Designing an antibody Fv against an archaeal LSM domain protein

The chemical problem at this site was how to cover a small hydrophobic patch of leucine and phenylalanine side chains while accommodating the arginines, lysines and glutamates around it. Burying such a patch is generally favorable, but stripping water from neighboring charges is costly unless they find new partners. The target was an LSM domain-containing protein from Euryarchaeota, and the binder was an antibody Fv.

Target sequence: MPAKRKYWDEFERNLGKLVEVHTFDGKVYRGFLSSYEEKHGNIYLERVKEKREIDGEERFEVVEGVGIAFRGHNVTRIIFLER

Starting Fv: VH: QVQLTESGPGLVAPSQSLSITCTVSGFSLTSYRDHWVRQPPGKGLEWLVVIGSSGSTHYNSALKSRLSISKDNSKSQVFLKMNSLQTDDTAMYYCARQFMDMYWGQGTTLTVSS VL: DIELTQSPATLSVTPGDSVSLSCRASQSVSQMLHWYQQKSHESPRLLIKYTDFRASGIPSRFSGSGSGTDFTLSINSVETEDFGMYFCQQSQQSPYTFGGGTKLEIK

The two are predicted to dock like this:
Amino acid sequence: MPAKRKYWDEFERNLGKLVEVHTFDGKVYRGFLSSYEEKHGNIYLERVKEKREIDGEERFEVVEGVGIAFRGHNVTRIIFLER
Amino acid sequence: QVQLTESGPGLVAPSQSLSITCTVSGFSLTSYRDHWVRQPPGKGLEWLVVIGSSGSTHYNSALKSRLSISKDNSKSQVFLKMNSLQTDDTAMYYCARQFMDMYWGQGTTLTVSS
Amino acid sequence: DIELTQSPATLSVTPGDSVSLSCRASQSVSQMLHWYQQKSHESPRLLIKYTDFRASGIPSRFSGSGSGTDFTLSINSVETEDFGMYFCQQSQQSPYTFGGGTKLEIK
């Protein structure tokens, strides 16, 4: 399998699952992978929580709205949390 | 509305094989996973196997030698086969489709008895 | 295989009580822990996915918490329709095992 196709196969297997997205501004998000777009690497998450540090503890806080569309060039990594 | 319906033989003799069909309707998405889960009478749930929309499979290792899963996307059907049935395979058998949430069928009873 | 141990085996409560059900994993499942309700003669129903996300249509009186190996399902102000079996399931690694269940019954 071409390396590029193998990369996108993991996105396909994780549709509807909880994933973690890191962006260039250092923010970290968790949400359900609802869709992705291969050409530009755009990623759509629903029911998103953003990692915050509160009183020295890390917590994921609800981000209001339907979800977040991440522009591919702003994403540094995605972590597939479920095997 | 999404509906899953299991159909199977009901009663099977020991050493025979089980074939169960799950038919899915009201689901238009192309990316999902289908699970089989069983529940012996009065007991808990046992996960059996999953098949992805692309055909990838993962089996419960304790049962892998006796299980096979396949599907027919054109008919929206998923098939479970289990060989070498014994009386302790008697259970309710459920199919479930996973995408965001889980959609369960009503189940079909298998009794393994001579 | 990851073993899930649910406790207690049975909870007897009066409608209006608040309860907590425990699920303990034999090794870390991170956040990959889900809760199901099963009423007599019915299919399982997903309540909570990934530790603390309510599934679609689930009342806000149901909530989940925990991480790693210790997880809790909480029901604030139990209603008569809540009596039945509750199962946890992990999806961290195959086989995606279930716990043995907790029976919630009327006192």

Every structure here was predicted, and every verdict on binding was computed from those models rather than measured. Numbering runs sequentially along each chain. Binder residues carry HC or LC for the heavy or light chain, and residues without a prefix belong to the target.

In the starting model, LC Tyr50 and LC Phe53 of CDR-L2 lay against Leu18 and Phe32. From CDR-H3, HC Phe99 met Leu15, and HC Met100 covered Gly16 and Phe32. Each mutant was built on the best design so far, initially this Fv, and compared with it.

Mutant 1. HC Ser31→Val/HC Met100→Thr/LC Tyr50→Glu, set against the starting design, was predicted to bind worse. No reliable pose emerged, so only the old contacts offered clues. Valine lacked the hydroxyl of HC Ser31, which had hydrogen-bonded to the Glu12 backbone, and threonine had less reach toward Phe32. Glutamate put an acid where LC Tyr50 had hydrogen-bonded to Glu82, plausibly causing repulsion.

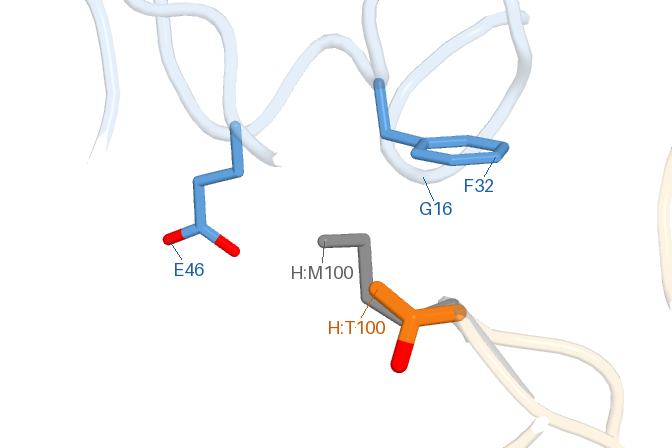
HC Met100→Thr laid onto the earlier design's pose, with the old side chain gray, the new one orange, and target Gly16, Phe32 and Glu46 blue. Throughout, dashed lines are the polar contacts of just the one model drawn; some don't hold up in repeat predictions, and the text doesn't count them.

Mutant 2. HC Arg33→Pro/LC Tyr50→Lys/LC Ala55→Pro made the binder, by prediction, far inferior to the starting design. The complex could not be modelled with confidence. Lysine might have complemented Glu82, but it gave up the ring covering Leu18 and Phe32. The prolines may also have distorted their loops, outweighing any relief from removing the positive charge of HC Arg33 near Lys17.

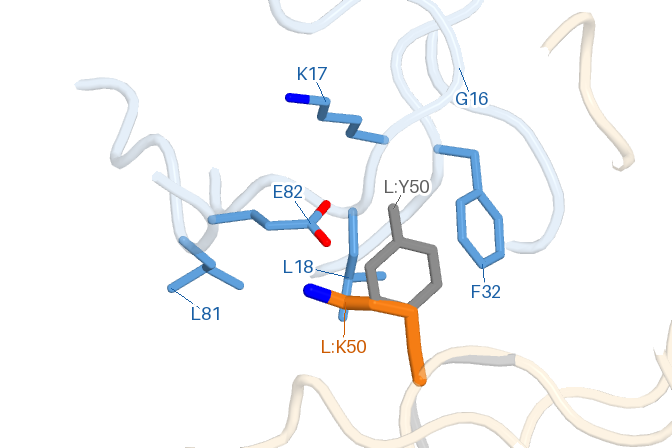
LC Tyr50→Lys laid onto the earlier design's pose, near target Leu18, Phe32 and Glu82.

Mutant 3. Grafting HC Arg33→Lys/LC Met32→Ala/LC Ala55→Tyr onto the starting design loosened its predicted grip. Its placement was uncertain, but alanine was probably too short to preserve the packing of LC Met32 against Leu81 and Glu82. Lysine retained the positive charge near Lys17, while tyrosine added bulk where there had been no steady contact.

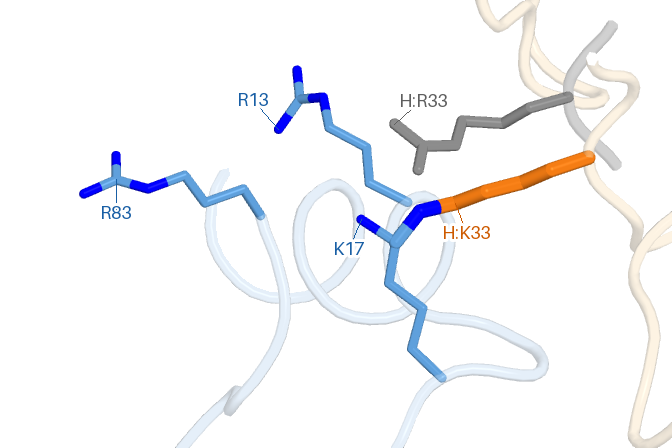
HC Arg33→Lys, with target Arg13, Lys17 and Arg83.

Mutant 4. With HC Ser31→Phe/LC Tyr50→Met/LC Ser56→Phe/LC Ser91→Tyr, the binder was expected to engage the target less readily. LC Tyr50 and LC Ser91 had both hydrogen-bonded to Glu82, so that residue had two partners replaced at once. Exchanging three serines for aromatics could also have crowded the interface, though there was no trustworthy pose in which to check.

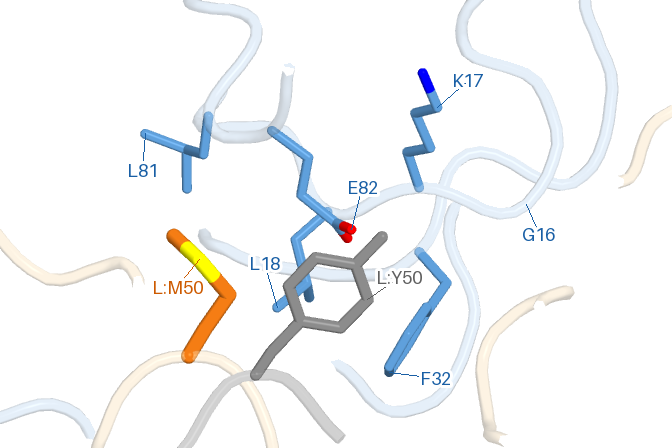
LC Tyr50→Met, with target Leu18, Phe32, Leu81 and Glu82.

Mutant 5. Carrying HC Ser31→Gln/LC Tyr50→Asp/LC Phe53→Ile/LC Ser91→His, the binder was computed to bind worse than the starting design. Both CDR-L2 rings over Leu18 and Phe32 were gone, and an acid stood in for a partner of Glu82. Poorer coverage and repulsion were reasonable suspects, but the new contacts remained unresolved.

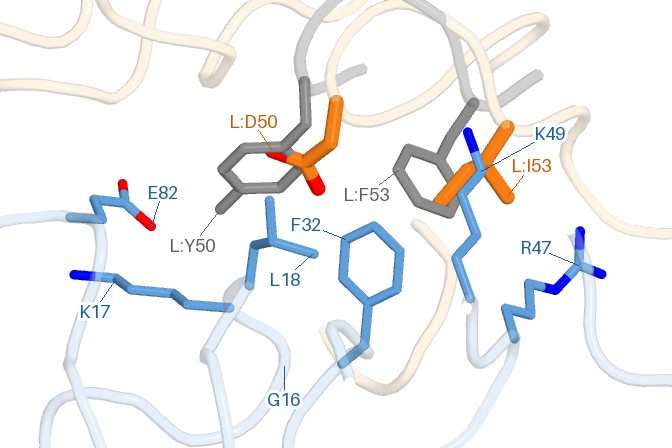
LC Tyr50→Asp/LC Phe53→Ile, with target Leu18, Phe32, Arg47, Lys49 and Glu82.

Mutant 6. For LC Gln31→Glu/LC Lys49→Arg/LC Phe53→Trp/LC Arg54→Lys versus the starting design, predicted binding came out worse. These were fairly conservative replacements, and glutamate might even have suited Arg30, the hydrogen-bond partner of LC Gln31. However, LC Lys49 and LC Phe53 had both rested on Phe32, where larger groups may have fitted poorly. Without a dependable pose, that remained conjecture.

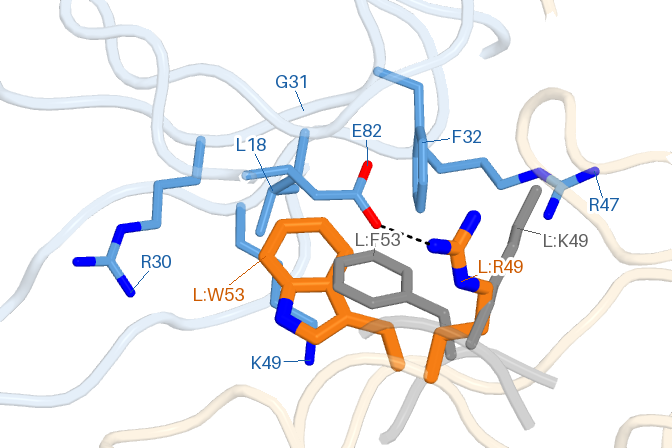
LC Phe53→Trp/LC Lys49→Arg, with target Leu18, Arg30, Phe32 and Arg47.

Mutant 7. In terms of modelled binding, LC Met32→Leu/LC Tyr50→Trp/LC Asp52→Glu/LC Phe53→Leu made the Fv inferior to the starting design. It too lacked a convincing pose. The replacements removed the hydroxyl of LC Tyr50, reshaped the cover over Leu18 and Phe32, and lengthened the acid paired with target Lys49. Keeping the broad chemical character was apparently not enough, which suggested that shape mattered as well.

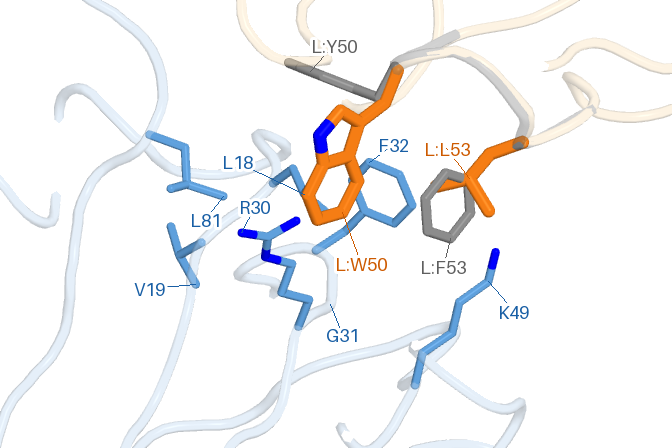
LC Tyr50→Trp/LC Phe53→Leu laid onto the earlier design's pose, near target Leu18, Arg30, Phe32 and Lys49.

Mutant 8. Introducing HC Gln98→Glu/HC Phe99→Tyr/HC Met100→Ile/LC Met32→Leu greatly improved the predicted grip, and all four replacements were carried forward. HC Tyr99 now touched Gly16 as well as Leu15. HC Ile100 kept the packing on Gly16 and Phe32, reached Glu46, and formed a main-chain hydrogen bond with Gly16. Being branched and less flexible than methionine, it may have helped seat the loop. Elsewhere, salt bridges joined HC Asp101 to Arg47 and HC Arg33 to Glu82, and LC Asp52 added a backbone hydrogen bond to target Lys49. Not everything looked favorable: HC Glu98 lay near the like-charged Glu82, LC Leu32 touched Glu82 but not Leu81, and LC Lys49 and LC Arg54 lost contacts. No single replacement could be given the credit.

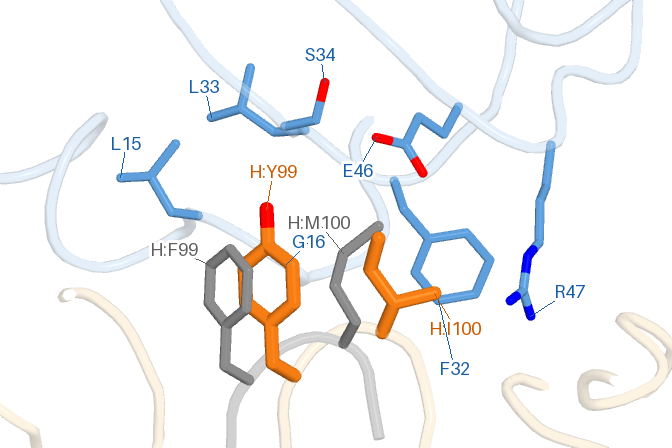
HC Met100→Ile/HC Phe99→Tyr, with target Leu15, Gly16, Phe32, Glu46 and Arg47.

Mutant 9. Given LC Tyr50→Met/LC Asp52→Trp/LC Phe53→Trp/LC Gln92→Glu, the Fv was predicted to bind far less readily than the best design so far. LC Met50 still reached Leu18 but lost Phe32 and the hydrogen bond to Glu82. LC Trp52 exchanged the bonds to target Lys49 for packing on Phe60. Glu82 also lost its links to HC Arg33 and LC Ser91, although it paired with LC Lys49. Broader packing by LC Trp53 and a salt bridge from LC Glu92 to Arg83 apparently could not make up for the disrupted polar network.

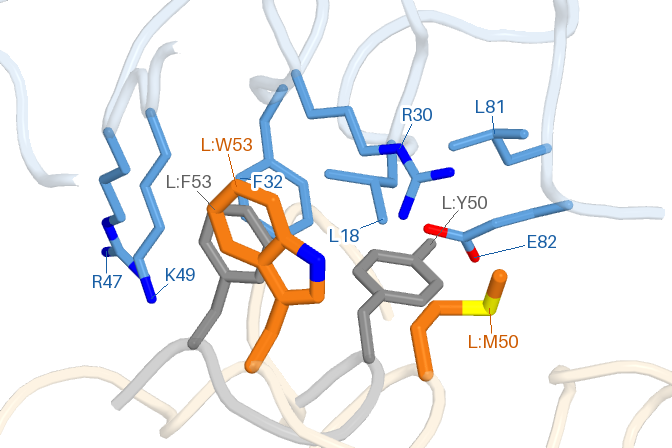
LC Phe53→Trp/LC Tyr50→Met, with target Leu18, Arg30, Phe32, Lys49 and Glu82.

Mutant 10. Carrying LC Thr51→Val/LC Arg54→Leu/LC Tyr96→Leu, the binder was computed to bind better than the best design so far, and took its place. LC positions 51 and 96 had no steady contact on either side of this change, and LC position 54 only grazed Arg47. Elsewhere, HC Arg33 traded its Glu82 salt bridge for a hydrogen bond to the Leu15 backbone, and LC Lys49 returned to Phe32. Removing a positive charge near Arg47 may have helped, but the direct contacts did not explain the gain.

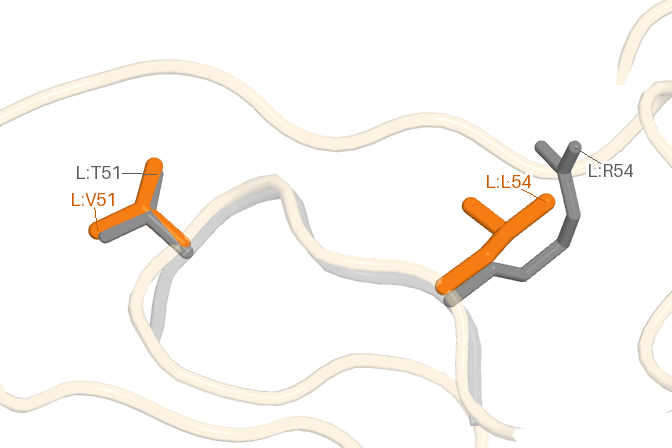
LC Arg54→Leu/LC Thr51→Val, with no target residue near enough to be drawn.

Mutant 11. HC Arg33→Lys/HC Tyr99→Phe/LC Tyr50→Arg/LC Asp52→Ser yielded a binder predicted to be far inferior to the best design so far. It could not be placed reliably. Serine had no charge to sustain the salt bridge from LC Asp52 to target Lys49. Arginine, though a natural partner for Glu82, was probably a poor substitute for the LC Tyr50 ring on the hydrophobic patch.

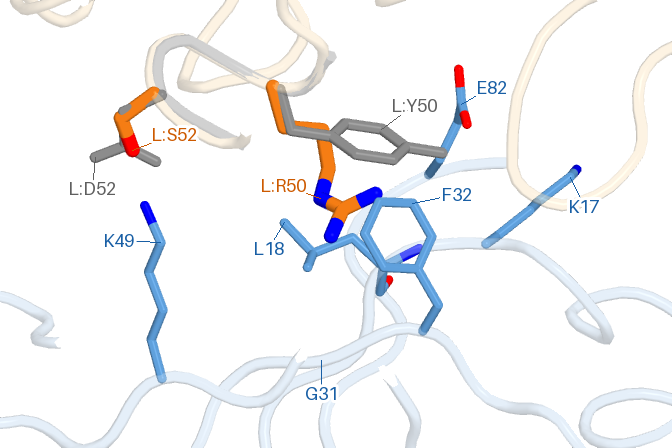
LC Tyr50→Arg/LC Asp52→Ser laid onto the earlier design's pose, near target Leu18, Phe32, Lys49 and Glu82.

Mutant 12. Grafting HC Leu29→His/HC Met102→Ser/LC Leu32→Asp onto the best design so far sharply loosened its modelled grip. LC Leu32 had by then been resting on both Leu81 and Glu82, whereas aspartate held neither, perhaps being repelled by the glutamate. LC Ser91 also lost its bond to Glu82, and polar contacts regained elsewhere did not compensate. Neither HC position steadily touched the target, so any harm there was presumably indirect, through loop support.

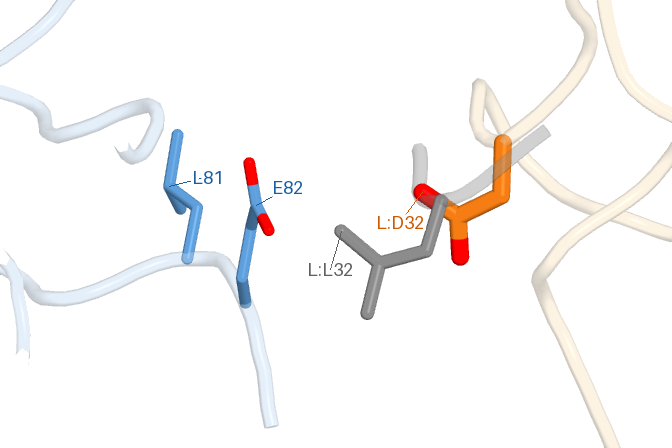
LC Leu32→Asp, with target Leu81 and Glu82.

Mutant 13. With HC Arg33→Glu/HC Tyr99→Phe/HC Ile100→Met/LC Phe53→Lys, the Fv was expected to bind far less readily than the best design so far. An acid near Lys17 looked attractive on charge alone, but HC Arg33 had been packing against that lysine and bonding to the Leu15 backbone. The mutant also reverted two CDR-H3 residues and put a positive charge where LC Phe53 had touched Arg30 and target Lys49. Any of these could have hurt, and no credible pose was obtained.

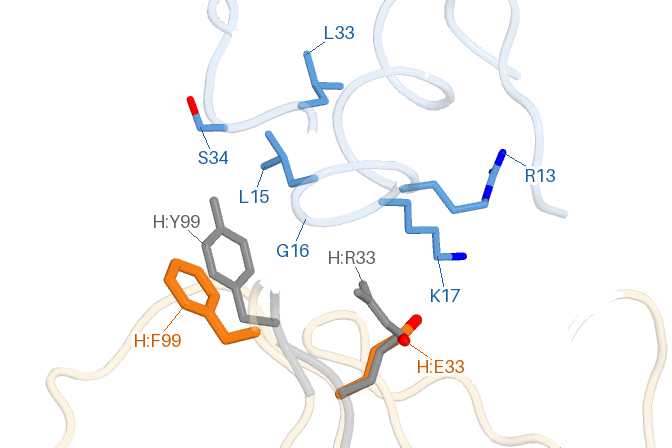
HC Arg33→Glu/HC Tyr99→Phe laid onto the earlier design's pose, near target Leu15, Gly16, Lys17 and Ser34.

Mutant 14. Bearing HC Tyr99→Trp/LC Leu32→Ser/LC Phe53→Leu/LC Ser56→Thr, the binder was predicted to bind worse than the best design so far. HC Trp99 added packing on Ser34, and LC Ser32 hydrogen-bonded to Glu82 but gave up Leu81. LC Leu53 no longer reached Arg30, while LC position 56 stayed peripheral. HC Ser31 also left Leu15, and LC Asp52 lost its backbone bond to target Lys49. The scattered losses seemingly outweighed the gains.

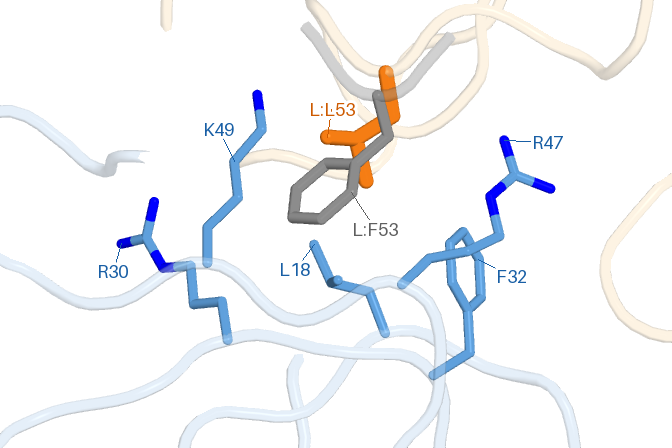
LC Phe53→Leu, with target Leu18, Arg30, Phe32 and Lys49.

Mutant 15. HC Ser31→Arg/HC Arg33→Asn/HC Tyr99→Lys/LC Leu54→Ile, compared with the best design so far, came out far worse in predicted binding. HC Arg31 lay against Glu12 and Arg13 instead of Leu15, HC Asn33 merely brushed Lys17, and HC Lys99 scarcely reached Gly16. LC position 54 remained marginal. All three HC positions had thus let go of Leu15, a likely reason for so large a drop.

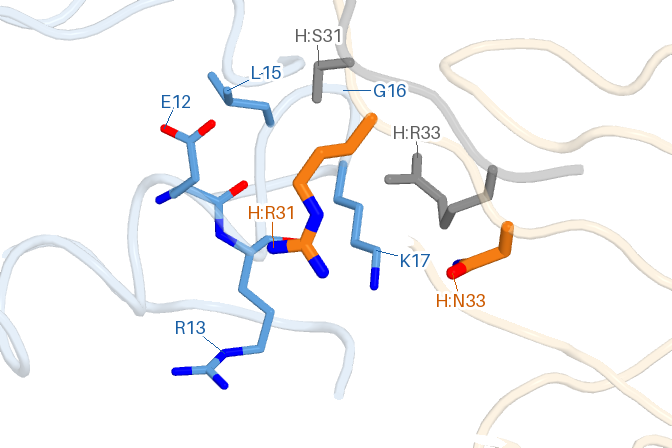
HC Arg33→Asn/HC Ser31→Arg, with target Glu12, Arg13, Leu15 and Lys17.

Mutant 16. HC Gly52→Arg/LC Gln31→Ile/LC Gln93→Ser/LC Ser94→Phe made the binder superior to the best design so far in computed binding, and all four replacements were kept. LC Gln31 had only skimmed Arg30, whereas isoleucine packed against it, plausibly using the arginine's aliphatic stem as a hydrophobic surface. The other three positions had no steady contact before or after, although indirect contributions could not be excluded.

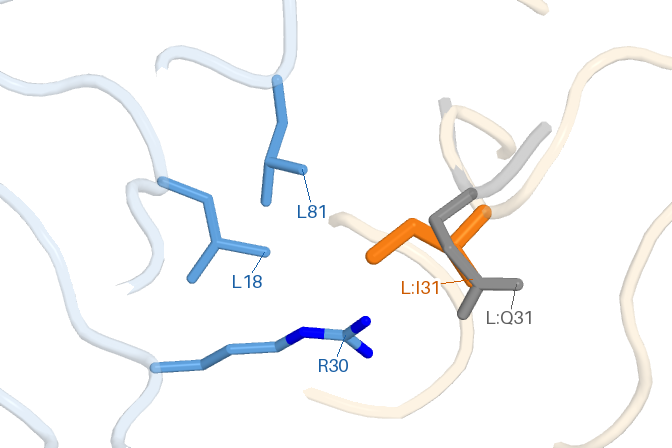
LC Gln31→Ile, with target Leu18, Arg30 and Leu81.

Mutant 17. Adding HC Arg52→Ala/HC Ile100→Val/LC Gln92→Leu/LC Phe94→Leu to the best design so far weakened its predicted grip. HC Val100, one carbon smaller, retained Gly16, Phe32 and Arg47 and made a main-chain hydrogen bond with Gly16, but fell short of Glu46. LC Leu92 lost a glancing contact with Arg83, and the other two positions stayed clear of the target. Reduced packing was a possible, perhaps partial, explanation.

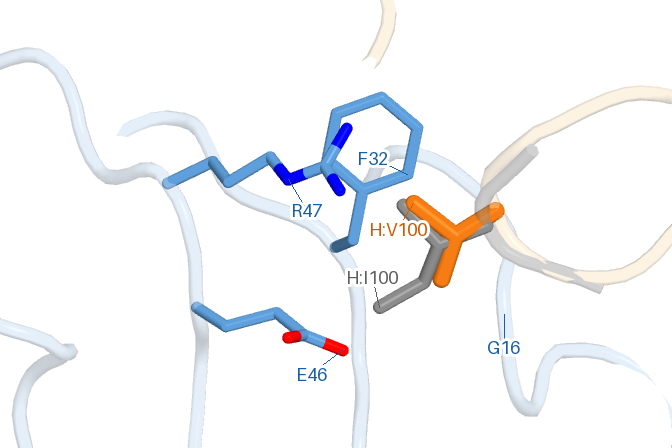
HC Ile100→Val, with target Gly16, Phe32, Glu46 and Arg47.

The best design overall was mutant 16, which also carried the replacements of mutants 8 and 10. Its interface was modelled with confidence, and it was predicted to bind far better than the starting Fv.

Final Fv: VH: QVQLTESGPGLVAPSQSLSITCTVSGFSLTSYRDHWVRQPPGKGLEWLVVIRSSGSTHYNSALKSRLSISKDNSKSQVFLKMNSLQTDDTAMYYCAREYIDMYWGQGTTLTVSS VL: DIELTQSPATLSVTPGDSVSLSCRASQSVSILLHWYQQKSHESPRLLIKYVDFLASGIPSRFSGSGSGTDFTLSINSVETEDFGMYFCQQSQSFPLTFGGGTKLEIK

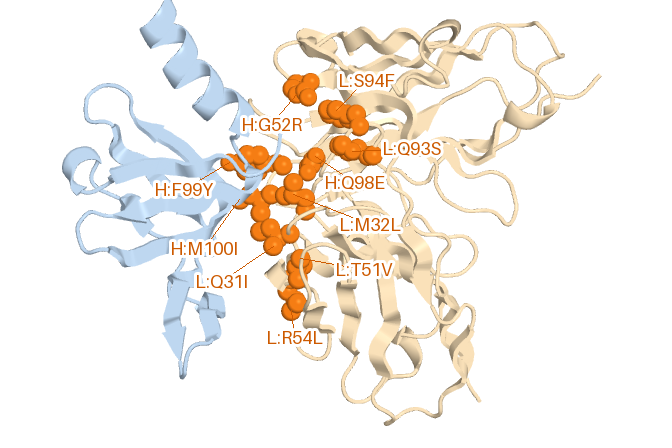
The final complex, with the target pale blue, the binder pale orange, and side chains that differ from the start as orange spheres.

At the center of this site, the predictions favored aromatic cover for Leu18 and Phe32: LC Tyr50, which also hydrogen-bonded to Glu82, and LC Phe53. Every mutant that altered either fared worse, though always alongside other replacements. In CDR-H3 they favored a branched hydrophobe, HC Ile100, over Gly16 and Phe32, and an aromatic, HC Tyr99, which covered Leu15 and in the final model hydrogen-bonded to the Ser34 backbone. HC Ser31 and HC Arg33 completed the hold on Leu15.

Around the rim, the favored design paired short acids with the target's bases, LC Asp52 with Lys49 and HC Asp101 with Arg47, and offered Glu82 the small hydroxyl side chain of LC Ser91. Aliphatic residues filled the edge, with LC Ile31 on Arg30 and LC Leu32 on Leu81 and Glu82. The predictions argued against charged or bulkier substitutes for the two central rings, small or acidic residues at LC position 32, and new contacts bought by uncovering Leu15 or taking partners away from Glu82.